Researcher: The target is an IPExxxVDY family protein from Bacteroidota.

Target sequence: MKSSQKITRIQLDVKRNDRFFLYGIVSADPDYKLSLALNRKMGISLRNSSPLHLADETGIEHIFSRFSYTNHHGEIVYNLISNRSGKQFLLKKLKNVDYIFQVYYPEGDKCNSGVSSLLKGTESVNAVFFIDMETFNDKNLQFIIQ

Starting minibinder sequence: NELERLRQEKMKEFAKELFKEAKEVREKEGEDSEEYKALIDEIYYAAIDMFGLTEEEAEELRKKYQ

Backbone model:
Amino acid sequence: MKSSQKITRIQLDVKRNDRFFLYGIVSADPDYKLSLALNRKMGISLRNSSPLHLADETGIEHIFSRFSYTNHHGEIVYNLISNRSGKQFLLKKLKNVDYIFQVYYPEGDKCNSGVSSLLKGTESVNAVFFIDMETFNDKNLQFIIQ
Amino acid sequence: NELERLRQEKMKEFAKELFKEAKEVREKEGEDSEEYKALIDEIYYAAIDMFGLTEEEAEELRKKYQ
Repeated sequence: MKSSQKITRIQLDVKRNDRFFLYGIVSADPDYKLSLALNRKMGISLRNSSPLHLADETGIEHIFSRFSYTNHHGEIVYNLISNRSGKQFLLKKLKNVDYIFQVYYPEGDKCNSGVSSLLKGTESVNAVFFIDMETFNDKNLQFIIQ
Repeated sequence: NELERLRQEKMKEFAKELFKEAKEVREKEGEDSEEYKALIDEIYYAAIDMFGLTEEEAEELRKKYQ
């Protein structure tokens, strides 16, 4: 058993940022088509999941779709999140990005060395770039890494 | 809600297109081919898990294009 002082907080509190890897994806395809292509290329099983709900500056709520997969041992969590809802953007500083692909390692340890290459080789994907969370500053990032 | 309704309609249309594609593979490769069997299974579960069809809707499409 890990130290008792941290177990409950780890299970209930904010996930650690150093365990998240984010990629911007440029794609002309809708989320369900891209998700199928990612499943085929990466051997994962993204499923339609609970979307993100965010209010704009006028109080109107916008819905950003999400596809999710957790591998069998819970070691890796994948999310494909739309960066668009109509004319609205989830991460407004990334208007050239259609989707955010997230890889989360709950236990830590693994790096993202193979993910970028797999994404770039995926049908439906036109461009990929890494989102460096140390230098990227957007308040809505908190809704993606939670 | 209108954007979500439209998205769901497009997902169902995409599922139909995939089943039609699988039928073309069946016609070319035969119903016993490993390519067809793998494809039809993938599309069936994608229809449910990714495209929002019920099991009944997915089964109807699978039977229609089988």

All structures and binding outcomes discussed here are computed predictions, and none comes from an experiment.

What does K10L/D49S/M50E do to the starting binder?

Modeller: It scores far below the start, which remains the incumbent. In the incumbent, binder K10 on helix 1 lies against target Y32. On helix 2, binder D49 forms a salt bridge with target R47, and binder M50 nestles among target S35, L36 and F67. The candidate has no reliable bound position. Burying a charge at position 50 is a plausible cause, though the mutations are not separated.

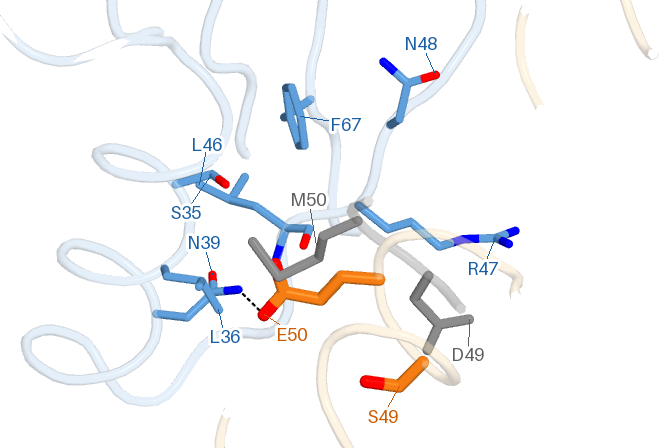
Binder M50E and D49S are shown with old side chains in gray, new ones in orange, and target S35, L36, N39, L46, R47, N48 and F67 in blue. The close-ups each come from a single predicted structure, whose polar contacts are dashed; the text counts only contacts that most of the models share.

Researcher: How about R7S/F14M/L18Y, all on helix 1?

Modeller: That is predicted to impair binding severely. The incumbent's R7 pairs with target D31, its F14 covers target Y32, K33 and L36, and its L18 also meets target L36. Removing the charge while reshaping this packing may be too disruptive, but the candidate's placement is too uncertain to tell.

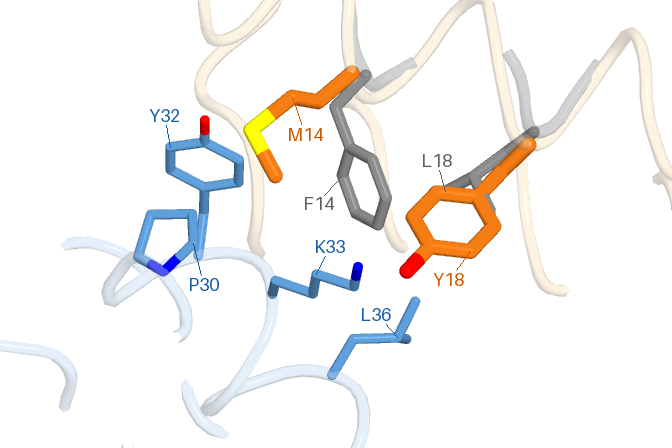
Binder F14M and L18Y are overlaid on the incumbent's pose, beside target P30, Y32, K33 and L36.

Researcher: And K10M/L39W/D49H?

Modeller: It scores far below the incumbent. Binder H49 only grazes target R47, without the aspartate's salt bridge or its backbone hydrogen bond to target N48. Binder K10 rested on target Y32 and binder L39 brushed target R40, but neither replacement holds a contact. The binder also shifts, breaking the link between its R7 and target D31.

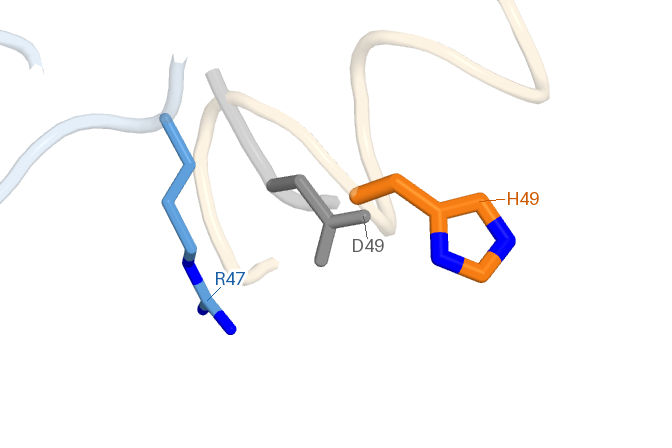
Binder D49H is shown with target R47.

Researcher: What happens with L39M/D49Q/M50R, on helix 2?

Modeller: Predicted binding is greatly impaired, and no dependable pose emerges. Binder R50 brings a long, charged side chain to where methionine met the nonpolar target residues L36 and F67. That looks unfavorable, although losing the binder's negative charge beside target R47 could also contribute.

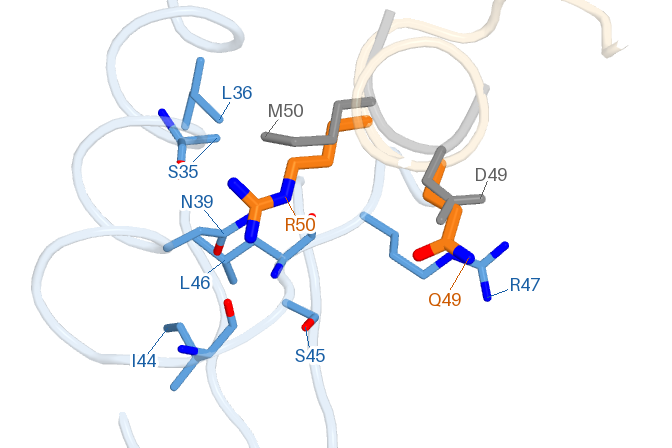
Binder M50R and D49Q are overlaid on the incumbent's pose, with target S35, L36, N39, I44, S45, L46 and R47.

Researcher: Where does K10N/M50Q/F51Y land?

Modeller: It scores far below the incumbent, with no trustworthy placement. Binder K10 and F51 both originally touch target Y32. The mutations add a hydroxyl to the binder's ring at 51 and a polar amide at 50, groups that may be costly to shield from water.

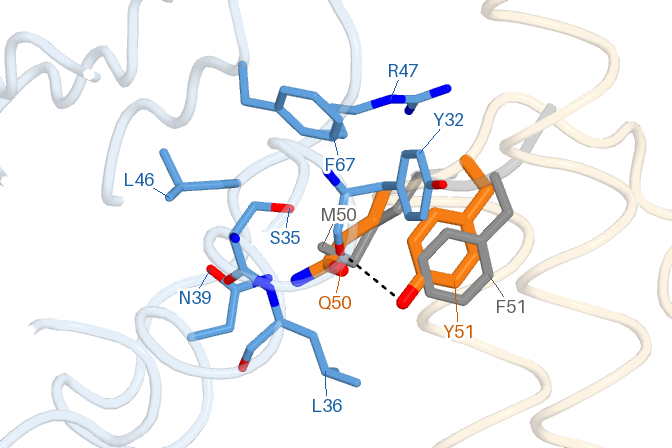
Binder M50Q and F51Y appear with target Y32, S35, L36, N39, L46, R47 and F67.

Researcher: What about K10N alone?

Modeller: It scores level with the incumbent and is not kept. The shorter asparagine only skims target Y32, so the lysine's packing there seems dispensable. This points to M50Q, F51Y or both as the previous candidate's problem.

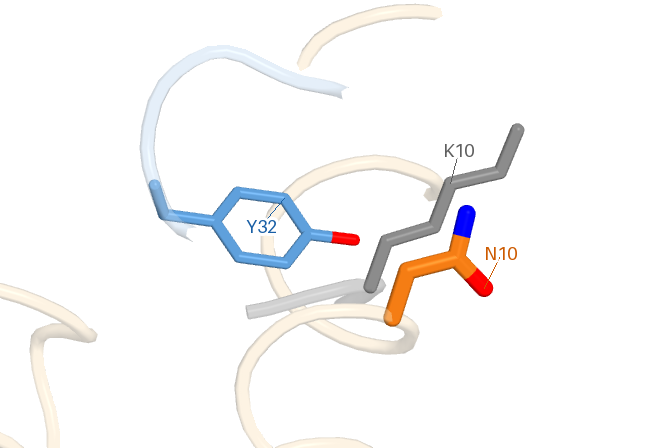
Binder K10N is shown beside target Y32.

Researcher: How does R7E/L18F/M50L fare?

Modeller: It is predicted to impair binding sharply. Binder E7 puts a negative charge where arginine paired with the negative target D31, binder F18 adds bulk where leucine met target L36, and binder L50 changes the shape offered to target F67. Repulsion is a reasonable suspect, but there is no credible pose to confirm it.

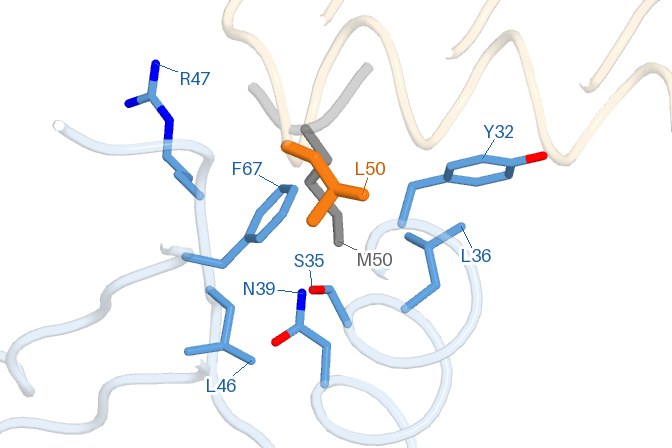
Binder M50L is drawn with target Y32, S35, L36, N39, L46, R47 and F67.

Researcher: What does R7Y do by itself?

Modeller: It scores far below the incumbent. The salt bridge to target D31 disappears, and the tyrosine settles against target P51 as the binder moves. Binder M11 leaves target Y32 for target N48, and binder F14 loses target K33 and L36. I infer that the arginine's charge pair helps hold helix 1 in register.

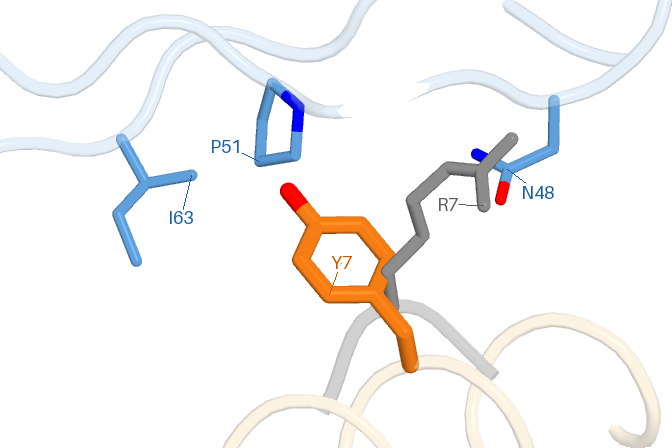
Binder R7Y is shown with target N48, P51 and I63, with the old binder overlaid on the new pose.

Researcher: And F14M by itself?

Modeller: The prediction is a large impairment of binding. Phenylalanine spans target Y32, K33 and L36, whereas methionine keeps only Y32. The pose shifts, and binder R7 loses target D31. A broad, rigid ring probably seats on this target helix in a way that a flexible chain cannot.

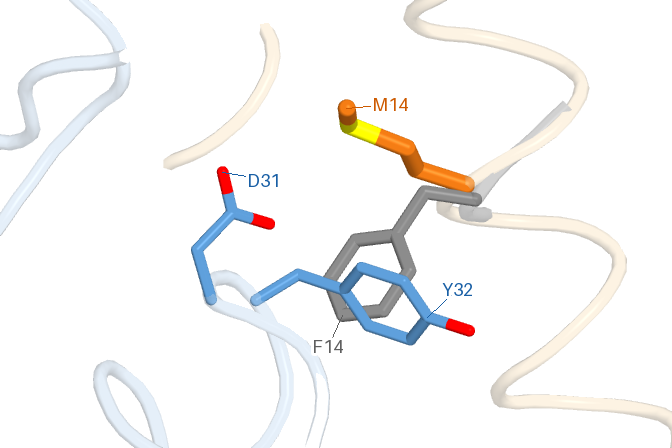
Binder F14M is shown with target D31 and Y32, with the old binder overlaid on the new pose.

Researcher: What about M50L by itself?

Modeller: It is predicted to improve binding and becomes the incumbent. Leucine touches target S35, L36 and F67 just as methionine does, so the contacts alone do not explain the gain. Its branched, less flexible side chain may fit at a lower entropic cost. The result also implicates R7E, L18F or both in the earlier combination.

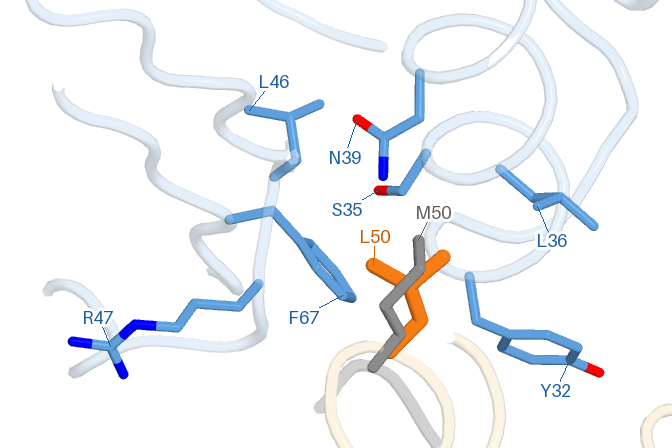
Binder M50L appears among target Y32, S35, L36, N39, L46, R47 and F67.

Researcher: With L50 carried forward, what does K20Q do?

Modeller: Predicted binding is essentially unchanged, so the binder keeps K20. Neither side chain at this helix 1 position makes lasting contact with the target.

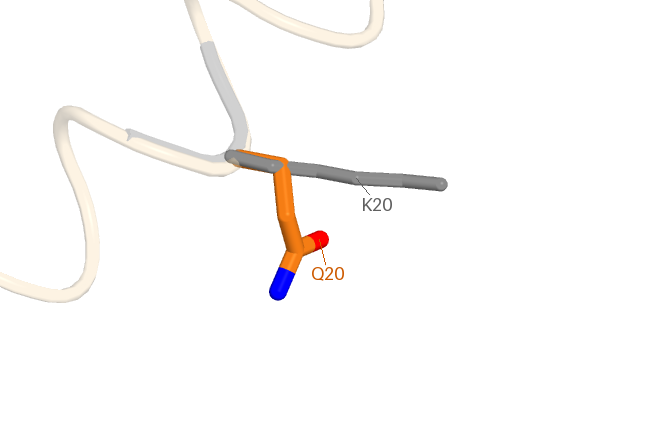
Binder K20Q is shown with no target residue near enough to draw.

Researcher: How does E29Y/D49N/G52N compare?

Modeller: It scores above the incumbent, and all three mutations are carried forward. Binder N49 retains the aspartate's packing against target R47 and its backbone pairing with target N48, and adds hydrogen bonding to both. In the binder's loop, N52 hydrogen-bonds to target N48, where glycine made no stable contact. The unchanged binder Y45 now rests on target S45 and hydrogen-bonds to the backbone of target S45 and L46.

Amides can both donate and accept hydrogen bonds, so this network plausibly explains the gain. Binder position 29, on helix 1, holds no contact before or after, but no mutation can be credited separately.

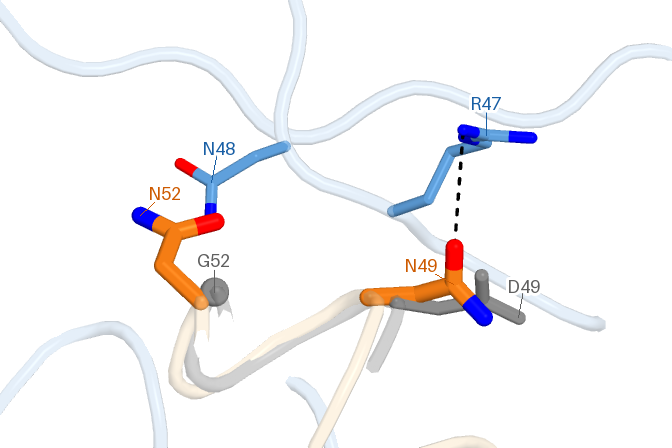
Binder D49N and G52N are shown with target R47 and N48.

Researcher: What comes of R7W/M11W/E42Q?

Modeller: It scores far below the new incumbent and cannot be placed reliably. It removes the charges behind the salt bridges from binder R7 to target D31 and from binder E42, on helix 2, to target R40. Tryptophan may also crowd the spot where binder M11 meets target Y32.

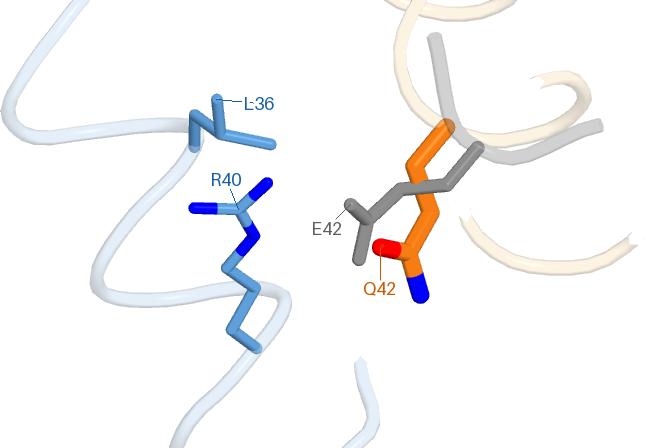
Binder E42Q is overlaid on the incumbent's pose, beside target L36 and R40.

Researcher: And R7Q/F14W/E42D?

Modeller: Binding is predicted to be heavily impaired, with no convincing pose. Binder Q7 offers no charge to target D31, and binder W14 may be too large for the phenylalanine's seat. Binder D42 stays negative but has less reach toward target R40. Any of these could contribute.

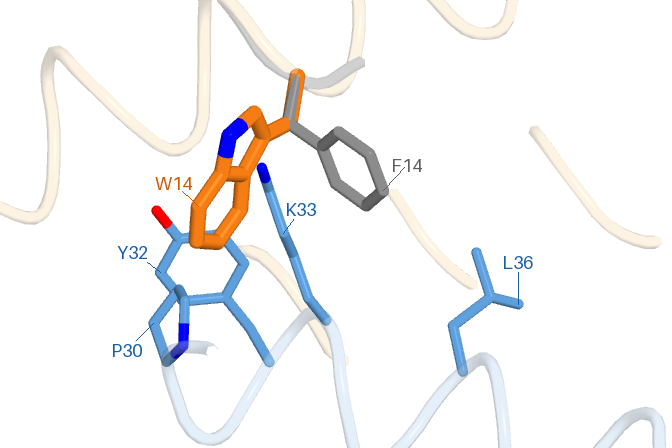
Binder F14W is overlaid on the incumbent's pose, with target P30, Y32, K33 and L36.

Researcher: What is the prediction for F14Y/E42V/Y45L?

Modeller: It scores far below the incumbent. In a shifted pose, binder Y14 keeps target Y32 and K33 but loses L36. Binder V42 gives up the salt bridge to target R40 and scarcely reaches target L36. Binder L45, lacking tyrosine's hydroxyl, loses the hydrogen bonds to target S45 and L46. Both helices lose contacts, so the damage may be shared.

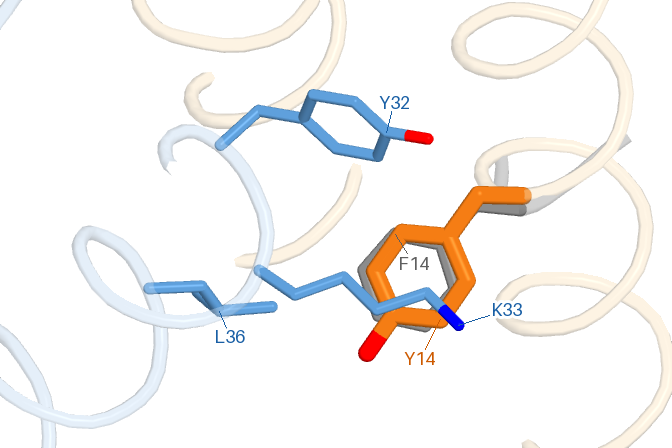
Binder F14Y is shown with target Y32, K33 and L36.

Researcher: How does M11F do?

Modeller: It scores below the incumbent and is not kept. Binder F11 still lies against target Y32 and adds a backbone hydrogen bond to it, while binder E21 gains a salt bridge to target R40. However, binder N49 and N52 both lose hydrogen bonding to target N48. The ring may improve local contact at the expense of that network.

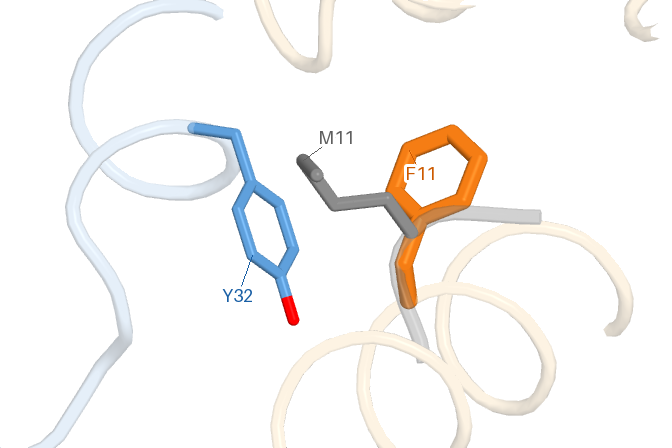
Binder M11F is shown beside target Y32.

Researcher: Which design is best overall?

Modeller: The one carrying E29Y/D49N/M50L/G52N, which scores above the start and has a confidently predicted interface.

Final sequence: NELERLRQEKMKEFAKELFKEAKEVREKYGEDSEEYKALIDEIYYAAINLFNLTEEEAEELRKKYQ

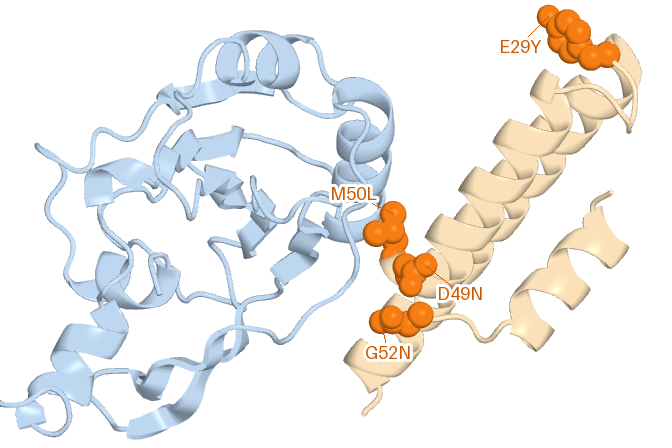
The final complex shows the target in pale blue and the binder in pale orange, with side chains that differ from the start as orange spheres.

Researcher: So what does this target want from a binder?

Modeller: On binder helix 1, the predictions favor arginine at 7 for target D31 and phenylalanine at 14 across target Y32, K33 and L36. Single mutations support both. Binder M11, preferred over phenylalanine, and L18 extend that nonpolar surface.

On binder helix 2, they favor leucine at 50 against target S35, L36 and F67, with binder F51 on target Y32. Around this core, the favored polar contacts are glutamate at 42 for target R40, tyrosine at 45 for the backbone of target S45 and L46, and asparagines at 49 and loop position 52 for the target's R47 and N48 segment. The evidence for these polar choices comes only from combined mutations.

The predictions argue against giving up the binder's charge at 7 or its ring at 14, or adding bulk at 11. Charged or polar side chains at 50 also look best avoided, though they appear only in combinations. Binder positions 10 and 20 tolerate the amides tried there, with no predicted gain.